An antibody Fv against a bacterial archease domain

The binder covered an acidic surface of a bacterial archease domain-containing protein, made up of a strand with accessible backbone, the loop that follows it and a neighbouring helix. All structures and changes in binding described here were computed, not measured.

Target sequence: MSFFERVEHTADLAVVVRGGDLPVLFANAARALFQMMTESPAARDRTREIALESVDLESLLVDWLNELIYLHEVEGETYADFRVNALSPTTLTATVTGGATTRKLKTIKAATYHDLTITETEAGAEAHIVFDV

Starting design: VH: QVQLVQSGAEVKKPGASVKVSCKAFGYTFTRAYIHWVRQAPGQGLEWVGWIRPKSGLTNYAQKFQGRVTMTRDTSISTAYMELSRLRSDDTAVYYCARMPPSIIAFDIWGQGTMVTVSS VL: DIQMTQSPSSVSASVGDRVTIACRASESYGNSLNWYQQRPGKAPQLLIYAISKLQSGVPSRFSGSGSGTDFTLTINSLQPEDFATYYCQQMNGLRGTFGGGTKLEIK

Here is the predicted structure of the unmutated complex.
């Protein structure tokens, strides 16, 4: 099974993202985001450390994805490697690596709370995410 | 231009409180953390704590727990730090500083607010 | 708790010199190590973040290096405006600890 799949949505972009655990889920959500927005970067010469503290896990996932969307838009960067260094229900540290954006495929304005779910089971972690496009 | 502008110098007596303001310009106030750092005369930099303007969430250095309160008003893009039960060793310049979550450094600093605590 | 040891506490140098300043953290917390410059009577200014990344507008004569617990700020070809106090800072998530500072003075 792919780590993400696009699902039918009338106005926005909806995905289901999976990982073996929550850190992998967060990394895969970011990976899915960039695979939908852009082609891979030409080089991997830009690295950013990210630190966030949010009120809950859902807010943390949304803040994580929206920070990356912001960097993509303001700095013209595309990331291809996502390492979650530490994750708790409210805190995240991560390292992302990529380069200058080469070609955009889709504009994504934001990750939203609409129908947002994060589920953990013995089989792994899964999130349903709706992006505003 | 991105900048942080702080309120003016304060002179206080021991036991009083002080509230310093920090107004943000030129960026979306809710996208970054605001940290507070103080510097006693002739001394180094001492971290006091942070507030997240988006949520109002705060975190304080242990030394200041119970005496510091950080707040914000997002409608006027302003952060506040209040320090209570002042003592003479709280005499310092108090800085606010912006920390974007993707730089994890204090990239913009206010000009500083001198707080003098004397009898 | 992170403890930051910065050395030397002061250094005298001449315009044109190369200066190095060291910073040691008591524990390793990844790549979030920053350097600040503070001129007399002014607020600190960010020079370098994430060990080696120059902040926008900072001259290329400044460089940062290091890994683990040992970090260095280097100033090549010292200029008159570089006489200031320098602070390192280690971040652990959103919490940061400053080094004690290094005062760089004109010889």
């Amino acid at each position: 099974m792919s780590f993400f799949e696009r699902v039918e949505h009338t106005a926005d972009l909806a995905v289901v993202v999976r990982g073996g655990d929550l850190p992998v889920l967060f990394a895969n959500a970011a990976r899915a985001l960039f695979q939908m927005m852009t082609e891979s970067p030409a080089a991997r010469d830009r690295t950013r450390e990210i630190a966030l503290e949010s009120v809950d896990l859902e807010s943390l996932l949304v803040d994580w994805l929206n920070e990356l969307i912001y960097l993509h838009e303001v700095e013209g960067e595309t990331y291809a490697d996502f390492r979650v260094n530490a994750l708790s229900p409210t805190t995240l540290t991560a390292t992302v690596t990529g380069g200058a954006t080469t070609r955009k495929l889709k504009t994504i304005k934001a990750a939203t709370y609409h129908d947002l779910t994060i589920t953990e089971t013995e089989a792994g972690a899964e999130a349903h995410i709706v992006f505003d496009v | 231009q991105v900048q942080l502008v702080q309120s003016g110098a304060e002179v206080k007596k021991p036991g009083a409180s002080v509230k310093v303001s920090c107004k943000a310009f030129g960026y979306t106030f809710t996208r970054a953390y605001i940290h507070w750092v103080r510097q006693a005369p002739g001394q180094g930099l001492e971290w006091v704590g942070w507030i997240r303007p988006k949520s109002g969430l705060t975190n304080y250095a242990q030394k200041f727990q119970g005496r510091v309160t950080m707040t914000r008003d997002t409608s006027i893009s302003t952060a506040y730090m209040e320090l209570s039960r002042l003592r003479s060793d709280d005499t310092a310049v108090y800085y606010c500083a912006r920390m974007p979550p993707s730089i994890i450094a204090f990239d913009i600093w206010g000009q500083g607010t001198m707080v003098t605590v004397s009898s | 708790d992170i403890q930051m040891t910065q050395s030397p506490s002061s250094v005298s140098a001449s315009v044109g010199d190369r200066v190095t300043i060291a910073c040691r953290a008591s524990e390793s917390y990844g790549n979030s190590l920053n350097w600040y410059q503070q001129r007399p009577g002014k607020a600190p200014q960010l020079l370098i973040y994430a060990i080696s990344k120059l902040q926008s507008g900072v001259p290329s004569r400044f460089s940062g290096s290091g890994s683990g617990t040992d970090f260095t700020l280097t100033i090549n070809s010292l200029q008159p405006e570089d006489f200031a106090t320098y602070y390192c800072q280690q971040m652990n998530g959103l919490r940061g600890t400053f080094g004690g500072g290094t005062k760089l003075e004109i010889k």

Residues are numbered sequentially along each chain, with binder residues marked heavy or light. At the start, heavy Pro101, Tyr33 and Arg52 and light Lys53 hydrogen-bonded to the backbone of the target strand. On the helix, heavy Arg31 formed a salt bridge with target Glu67, as did heavy Arg52 and Lys54 with target Asp63. Each mutant was made from the best design so far, the incumbent, and its mutations were kept only if it took that place.

With light K53L and L94M, the predicted association deteriorated. Light Lys53 had bonded to the backbone of target Thr47, which a leucine side chain cannot do. Light Leu94 had rested against target Ala51 and Glu53, whereas methionine reached only Ala51. Either loss could have mattered.

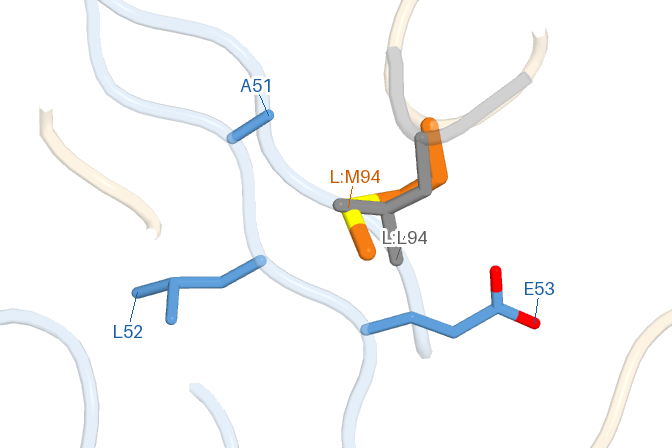
Light L94M is shown near target Ala51, Leu52 and Glu53, with the old side chain gray, the new one orange and target residues blue. Each close-up shows one of several predicted models, with close polar atoms joined by dashes; some don't hold up in repeat predictions, and the text doesn't count them.

Next to the incumbent, the heavy R31V and P101L mutant was predicted to bind far worse. It could not be placed reliably on the target. Valine could not reproduce the arginine's salt bridge to target Glu67, and leucine may have been too long for the proline's place against target Leu52 and Glu67.

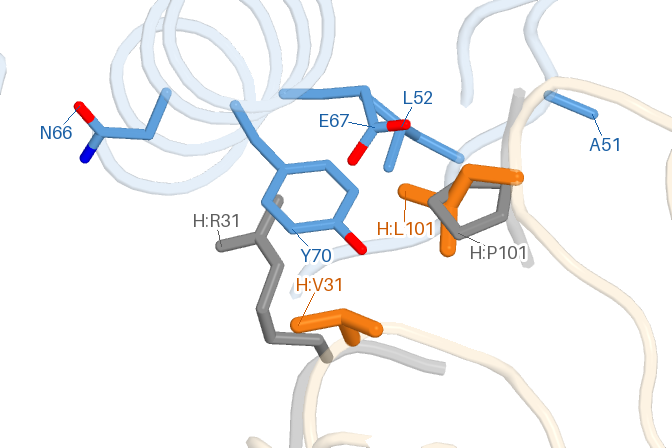
Heavy P101L and R31V are shown with target Ala51, Leu52, Glu67 and Tyr70.

Carrying heavy W50Y, S55E and P101W, the binder was expected to bind much less readily. No dependable complex emerged. Tryptophan at heavy 101 may have crowded the space between strand and helix, while glutamate brought negative charge toward an acidic surface. The ring that had lain against target Glu53 also became smaller.

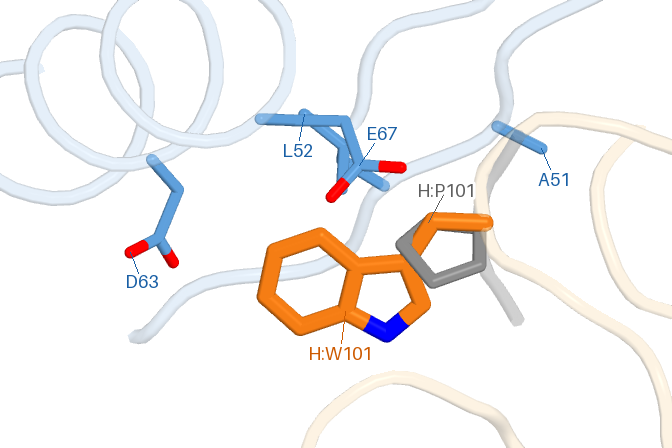
Heavy P101W is shown with target Ala51, Leu52, Asp63 and Glu67.

With heavy S55K and light S32G, the modelled association deteriorated sharply. The two serines had only grazed target Val55 and Glu49, respectively, and the mutant's position was uncertain, so the contacts did not explain the loss.

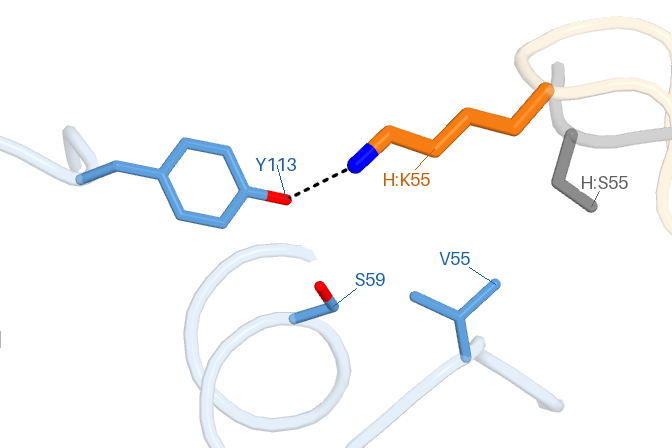
Heavy S55K is shown with target Val55, Ser59 and Tyr113.

The heavy S55N and P100R mutant was predicted to bind better than the incumbent and replaced it. Asparagine settled against target Val55, which the shorter serine had scarcely reached. Heavy 100 made no lasting target contact as either residue, although arginine may have offered a distant attraction to the acidic surface. Neither mutation could be credited alone.

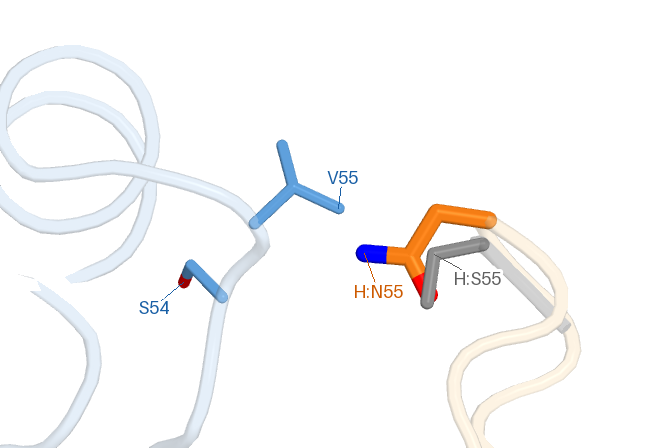
Heavy S55N is shown beside target Ser54 and Val55.

Given heavy L57N and S102L and light N31K, the binder was expected to bind much less readily. Its placement became unreliable. Heavy Leu57 had covered target Glu53 and Ser54, heavy Ser102 had bonded to target Glu67, and light Asn31 had merely brushed target Glu49. Losing nonpolar cover at the first site or polarity at the second may have been costly.

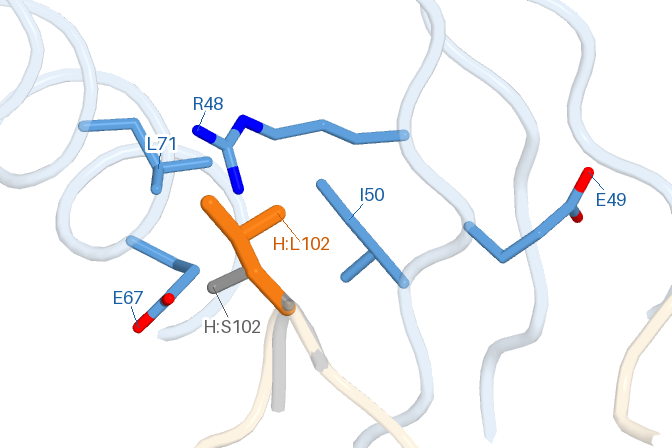
Heavy S102L is laid onto the earlier pose, near target Arg48, Glu67 and Leu71.

With heavy Y33M and W50N, the computed association weakened greatly. Both aromatic residues had engaged target Glu53, tyrosine by bonding to its backbone and tryptophan by packing. Removing both rings probably left that part of the strand poorly held, though no trustworthy structure was available to show it.

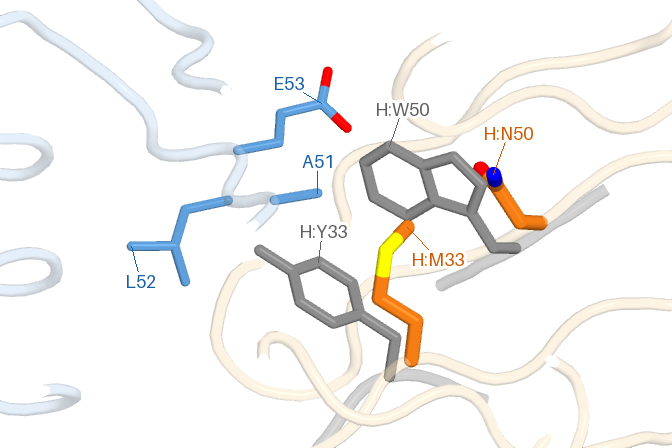
Heavy Y33M and W50N are shown with target Ala51, Leu52 and Glu53.

Against the incumbent, the heavy S102A and light G93L mutant was predicted to bind far worse. It found no well-defined position. Alanine lacked the hydroxyl that serine had offered target Glu67. Leucine added bulk where glycine had just touched target Ala51 and Thr93, and may have strained the light-chain loop.

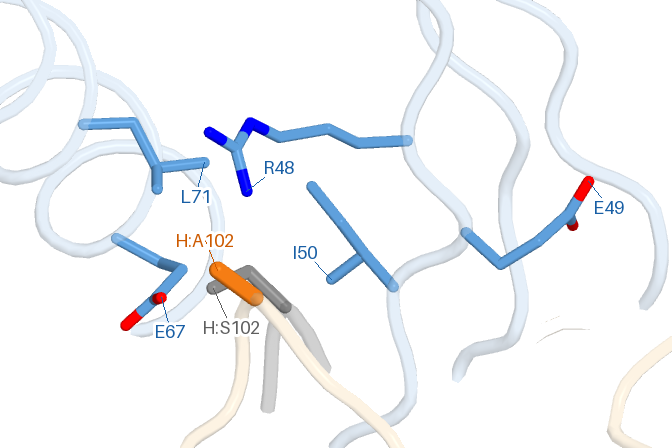
Heavy S102A is laid onto the earlier pose, near target Arg48, Glu67 and Leu71.

Bearing heavy W50K and P101V, the binder was expected to bind more readily and became the incumbent. Lysine formed a salt bridge with target Glu53, answering a charge that tryptophan had only leaned against. Valine kept the proline's backbone bond to target Ala51 and its packing against Leu52 and Glu67. Heavy Tyr33 and Asn55 gained bonds to the backbone of target Ala51 and Glu53, respectively. These gains apparently outweighed the loss of heavy Asn55's packing and of the bonds from heavy Arg52 to target Ser54 and heavy Ser102 to target Glu67.

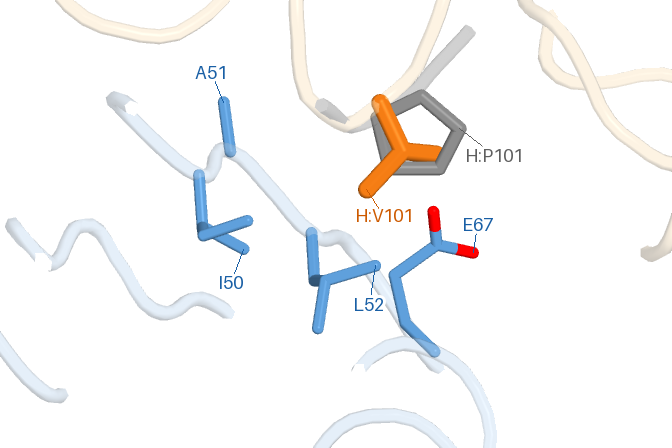
Heavy P101V is shown with target Ile50, Ala51, Leu52 and Glu67.

With the reversions heavy N55S and V101P, the predicted association deteriorated. Serine lost the asparagine's bond to the backbone of target Glu53, although heavy Arg52 regained its bond to target Ser54. Proline made the same contacts as valine, which pointed toward heavy 55 without isolating it.

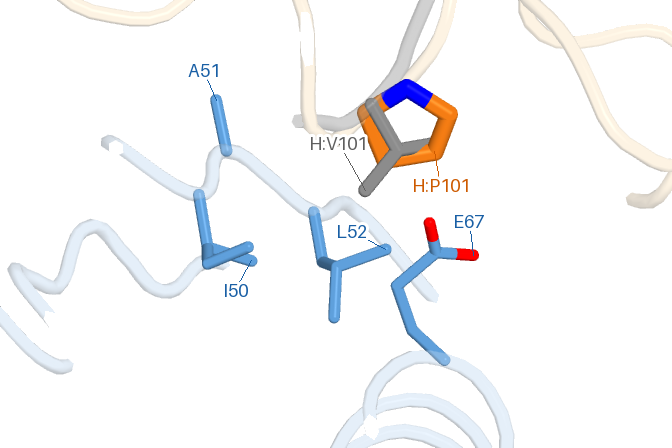
Heavy V101P is shown with target Ile50, Ala51, Leu52 and Glu67.

The mutant combining heavy I103M with light L33F and G96A was predicted to bind better and became the incumbent. Isoleucine had only skimmed target Arg48 and Glu49, whereas methionine paired its backbone with that of Glu49, perhaps because an unbranched side chain let the loop approach. Packing against target Ala51 was gained by heavy Tyr33 and lost by light Leu94. Neither mutated light residue held a target contact, but indirect contributions remained possible.

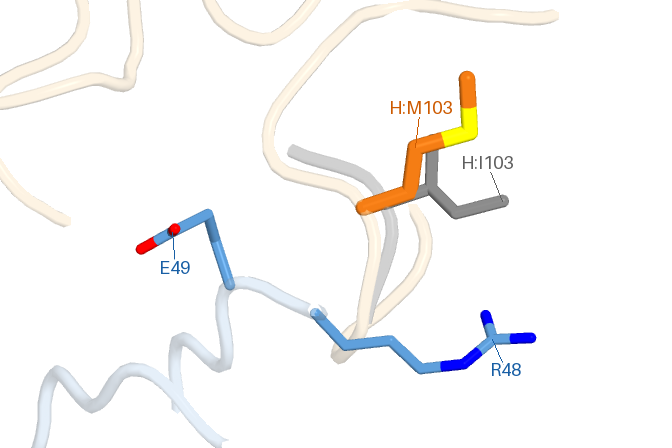
Heavy I103M is shown beside target Arg48 and Glu49.

Carrying heavy S102Q and M103Y, the binder was expected to bind less readily. Glutamine kept the contact with target Leu71 and added one with Arg48, but tyrosine lost the backbone pairing with target Glu49. The extra packing apparently did not compensate.

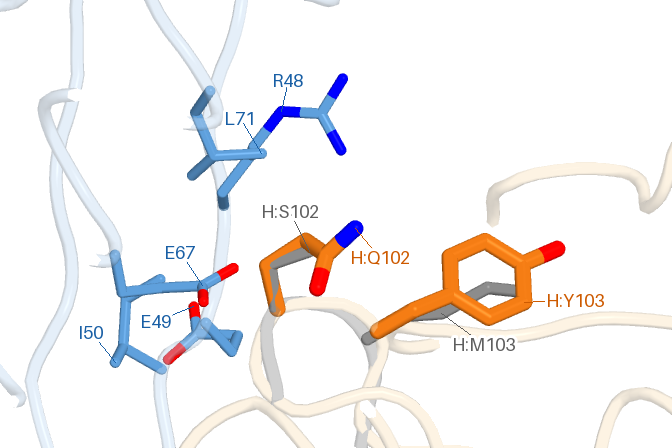
Heavy S102Q and M103Y are shown with target Arg48, Glu49, Glu67 and Leu71.

With heavy L57D and N59F, the modelled association deteriorated greatly. Leucine had lain across target Glu53, Ser54 and Val55. Aspartate instead set a negative charge beside Glu53, probably repelling it, and heavy Asn55 lost its bond there. Phenylalanine made no stable contact where asparagine had made a marginal one.

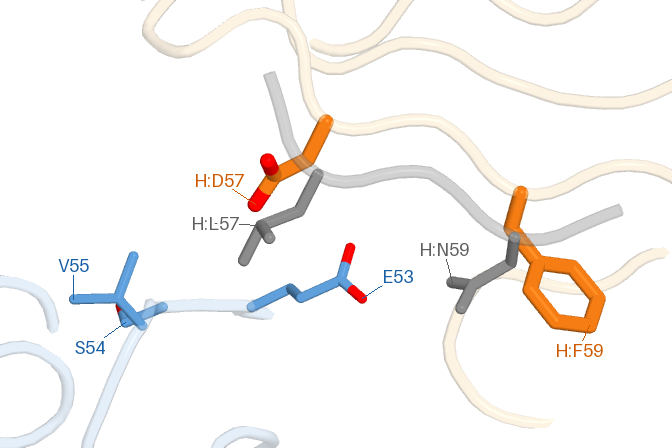
Heavy L57D and N59F are shown with target Glu53, Ser54 and Val55.

Next to the incumbent, the heavy K50W and V101P mutant was predicted to bind far worse. The binder shifted, losing the salt bridge to target Glu53 and the backbone pairing with Ala51. Heavy Tyr33 also released target Ala51, and heavy Asn55 its bond to target Glu53. Lysine and valine together seemed to help keep the binder aligned on the strand.

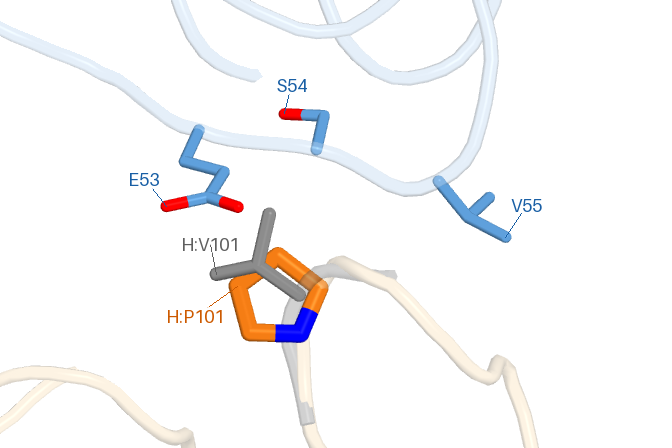
Heavy V101P is shown near target Glu53, Ser54 and Val55, with the old binder laid onto the new pose.

Given heavy N55E and N59D, the binder was expected to bind much less readily. Glutamate traded the asparagine's bond to target Glu53 for a position near the like charge of target Asp63. Aspartate found no lasting partner. Repulsion from the acidic surface was the likely cost.

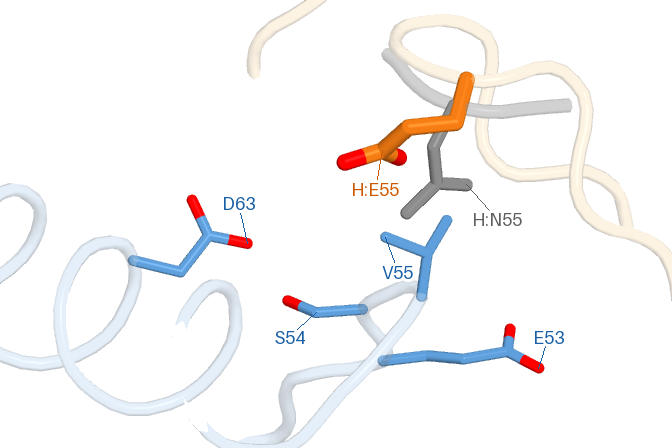
Heavy N55E is shown with target Glu53, Ser54, Val55 and Asp63.

With heavy K50W, V101P and I104P, the computed association weakened sharply. No reliable complex remained. Besides removing the lysine that paired with target Glu53, this mutant replaced an isoleucine lying against target Glu49 and Ala51. Two added prolines may also have distorted the loop that followed the strand.

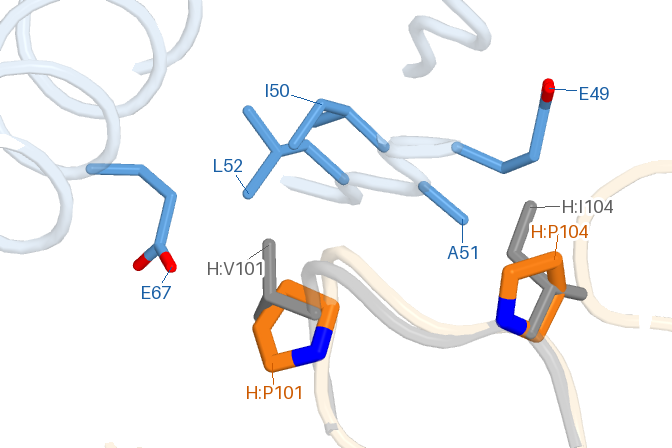
Heavy V101P and I104P are laid onto the earlier pose, near target Glu49, Ala51, Leu52 and Glu67.

The heavy K50W, N55S and V101P mutant was predicted to bind worse than the incumbent. At target Glu53, tryptophan packing replaced the salt bridge and the asparagine's bond disappeared. Heavy Tyr33 let go of target Ala51, while light Leu94 regained it. Proline kept the backbone pairing with Ala51, perhaps explaining why the loss was smaller than with heavy K50W and V101P alone.

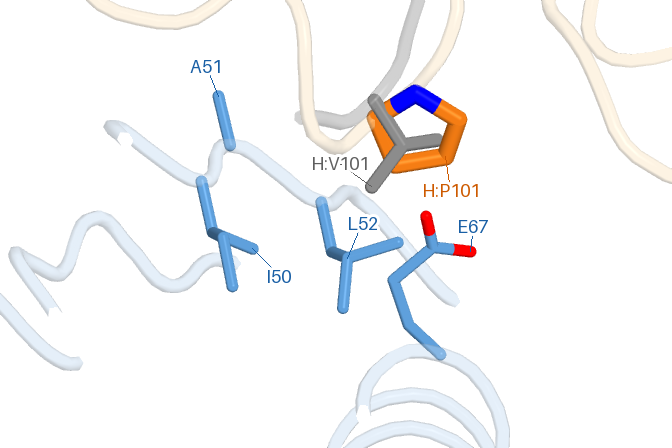
Heavy V101P is shown beside target Ile50, Ala51, Leu52 and Glu67.

The best design carried heavy W50K, S55N, P100R, P101V and I103M with light L33F and G96A. Its interface was modelled with confidence, and it was predicted to bind far better than the starting design.

Final design: VH: QVQLVQSGAEVKKPGASVKVSCKAFGYTFTRAYIHWVRQAPGQGLEWVGKIRPKNGLTNYAQKFQGRVTMTRDTSISTAYMELSRLRSDDTAVYYCARMRVSMIAFDIWGQGTMVTVSS VL: DIQMTQSPSSVSASVGDRVTIACRASESYGNSFNWYQQRPGKAPQLLIYAISKLQSGVPSRFSGSGSGTDFTLTINSLQPEDFATYYCQQMNGLRATFGGGTKLEIK

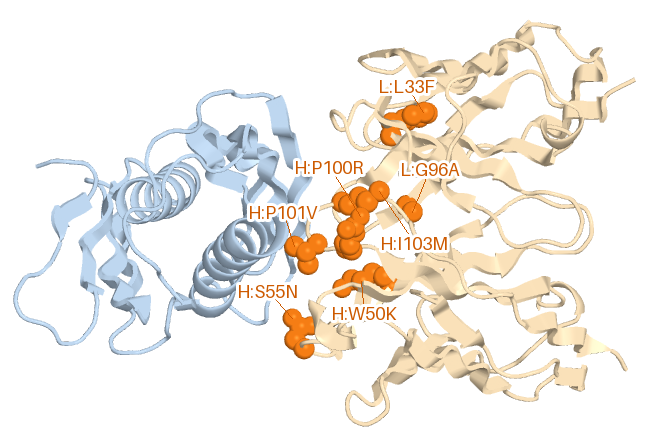
The whole final complex is shown with the target pale blue, the binder pale orange and side chains that differ from the start as orange spheres.

The predictions favored positive side chains opposite the target's acids: heavy Arg31 at Glu67, heavy Lys50 at Glu53, and heavy Arg52 and Lys54 at Asp63. They also favored hydrogen bonds along the strand's backbone, from the main chain of heavy Val101 and Met103 and from polar residues such as heavy Tyr33, heavy Asn55 and light Lys53. Aliphatic heavy Leu57 and Ile104 supplied packing, while compact heavy Val101 and small, polar heavy Ser102 fitted against the helix.

Because mutations always came in groups, preferences at single positions remained inferences. With that reservation, the predictions argued against acidic residues at heavy 55 and 57, large side chains at heavy 101 and 102, and loop changes that broke the backbone pairing with target Glu49 and Ala51.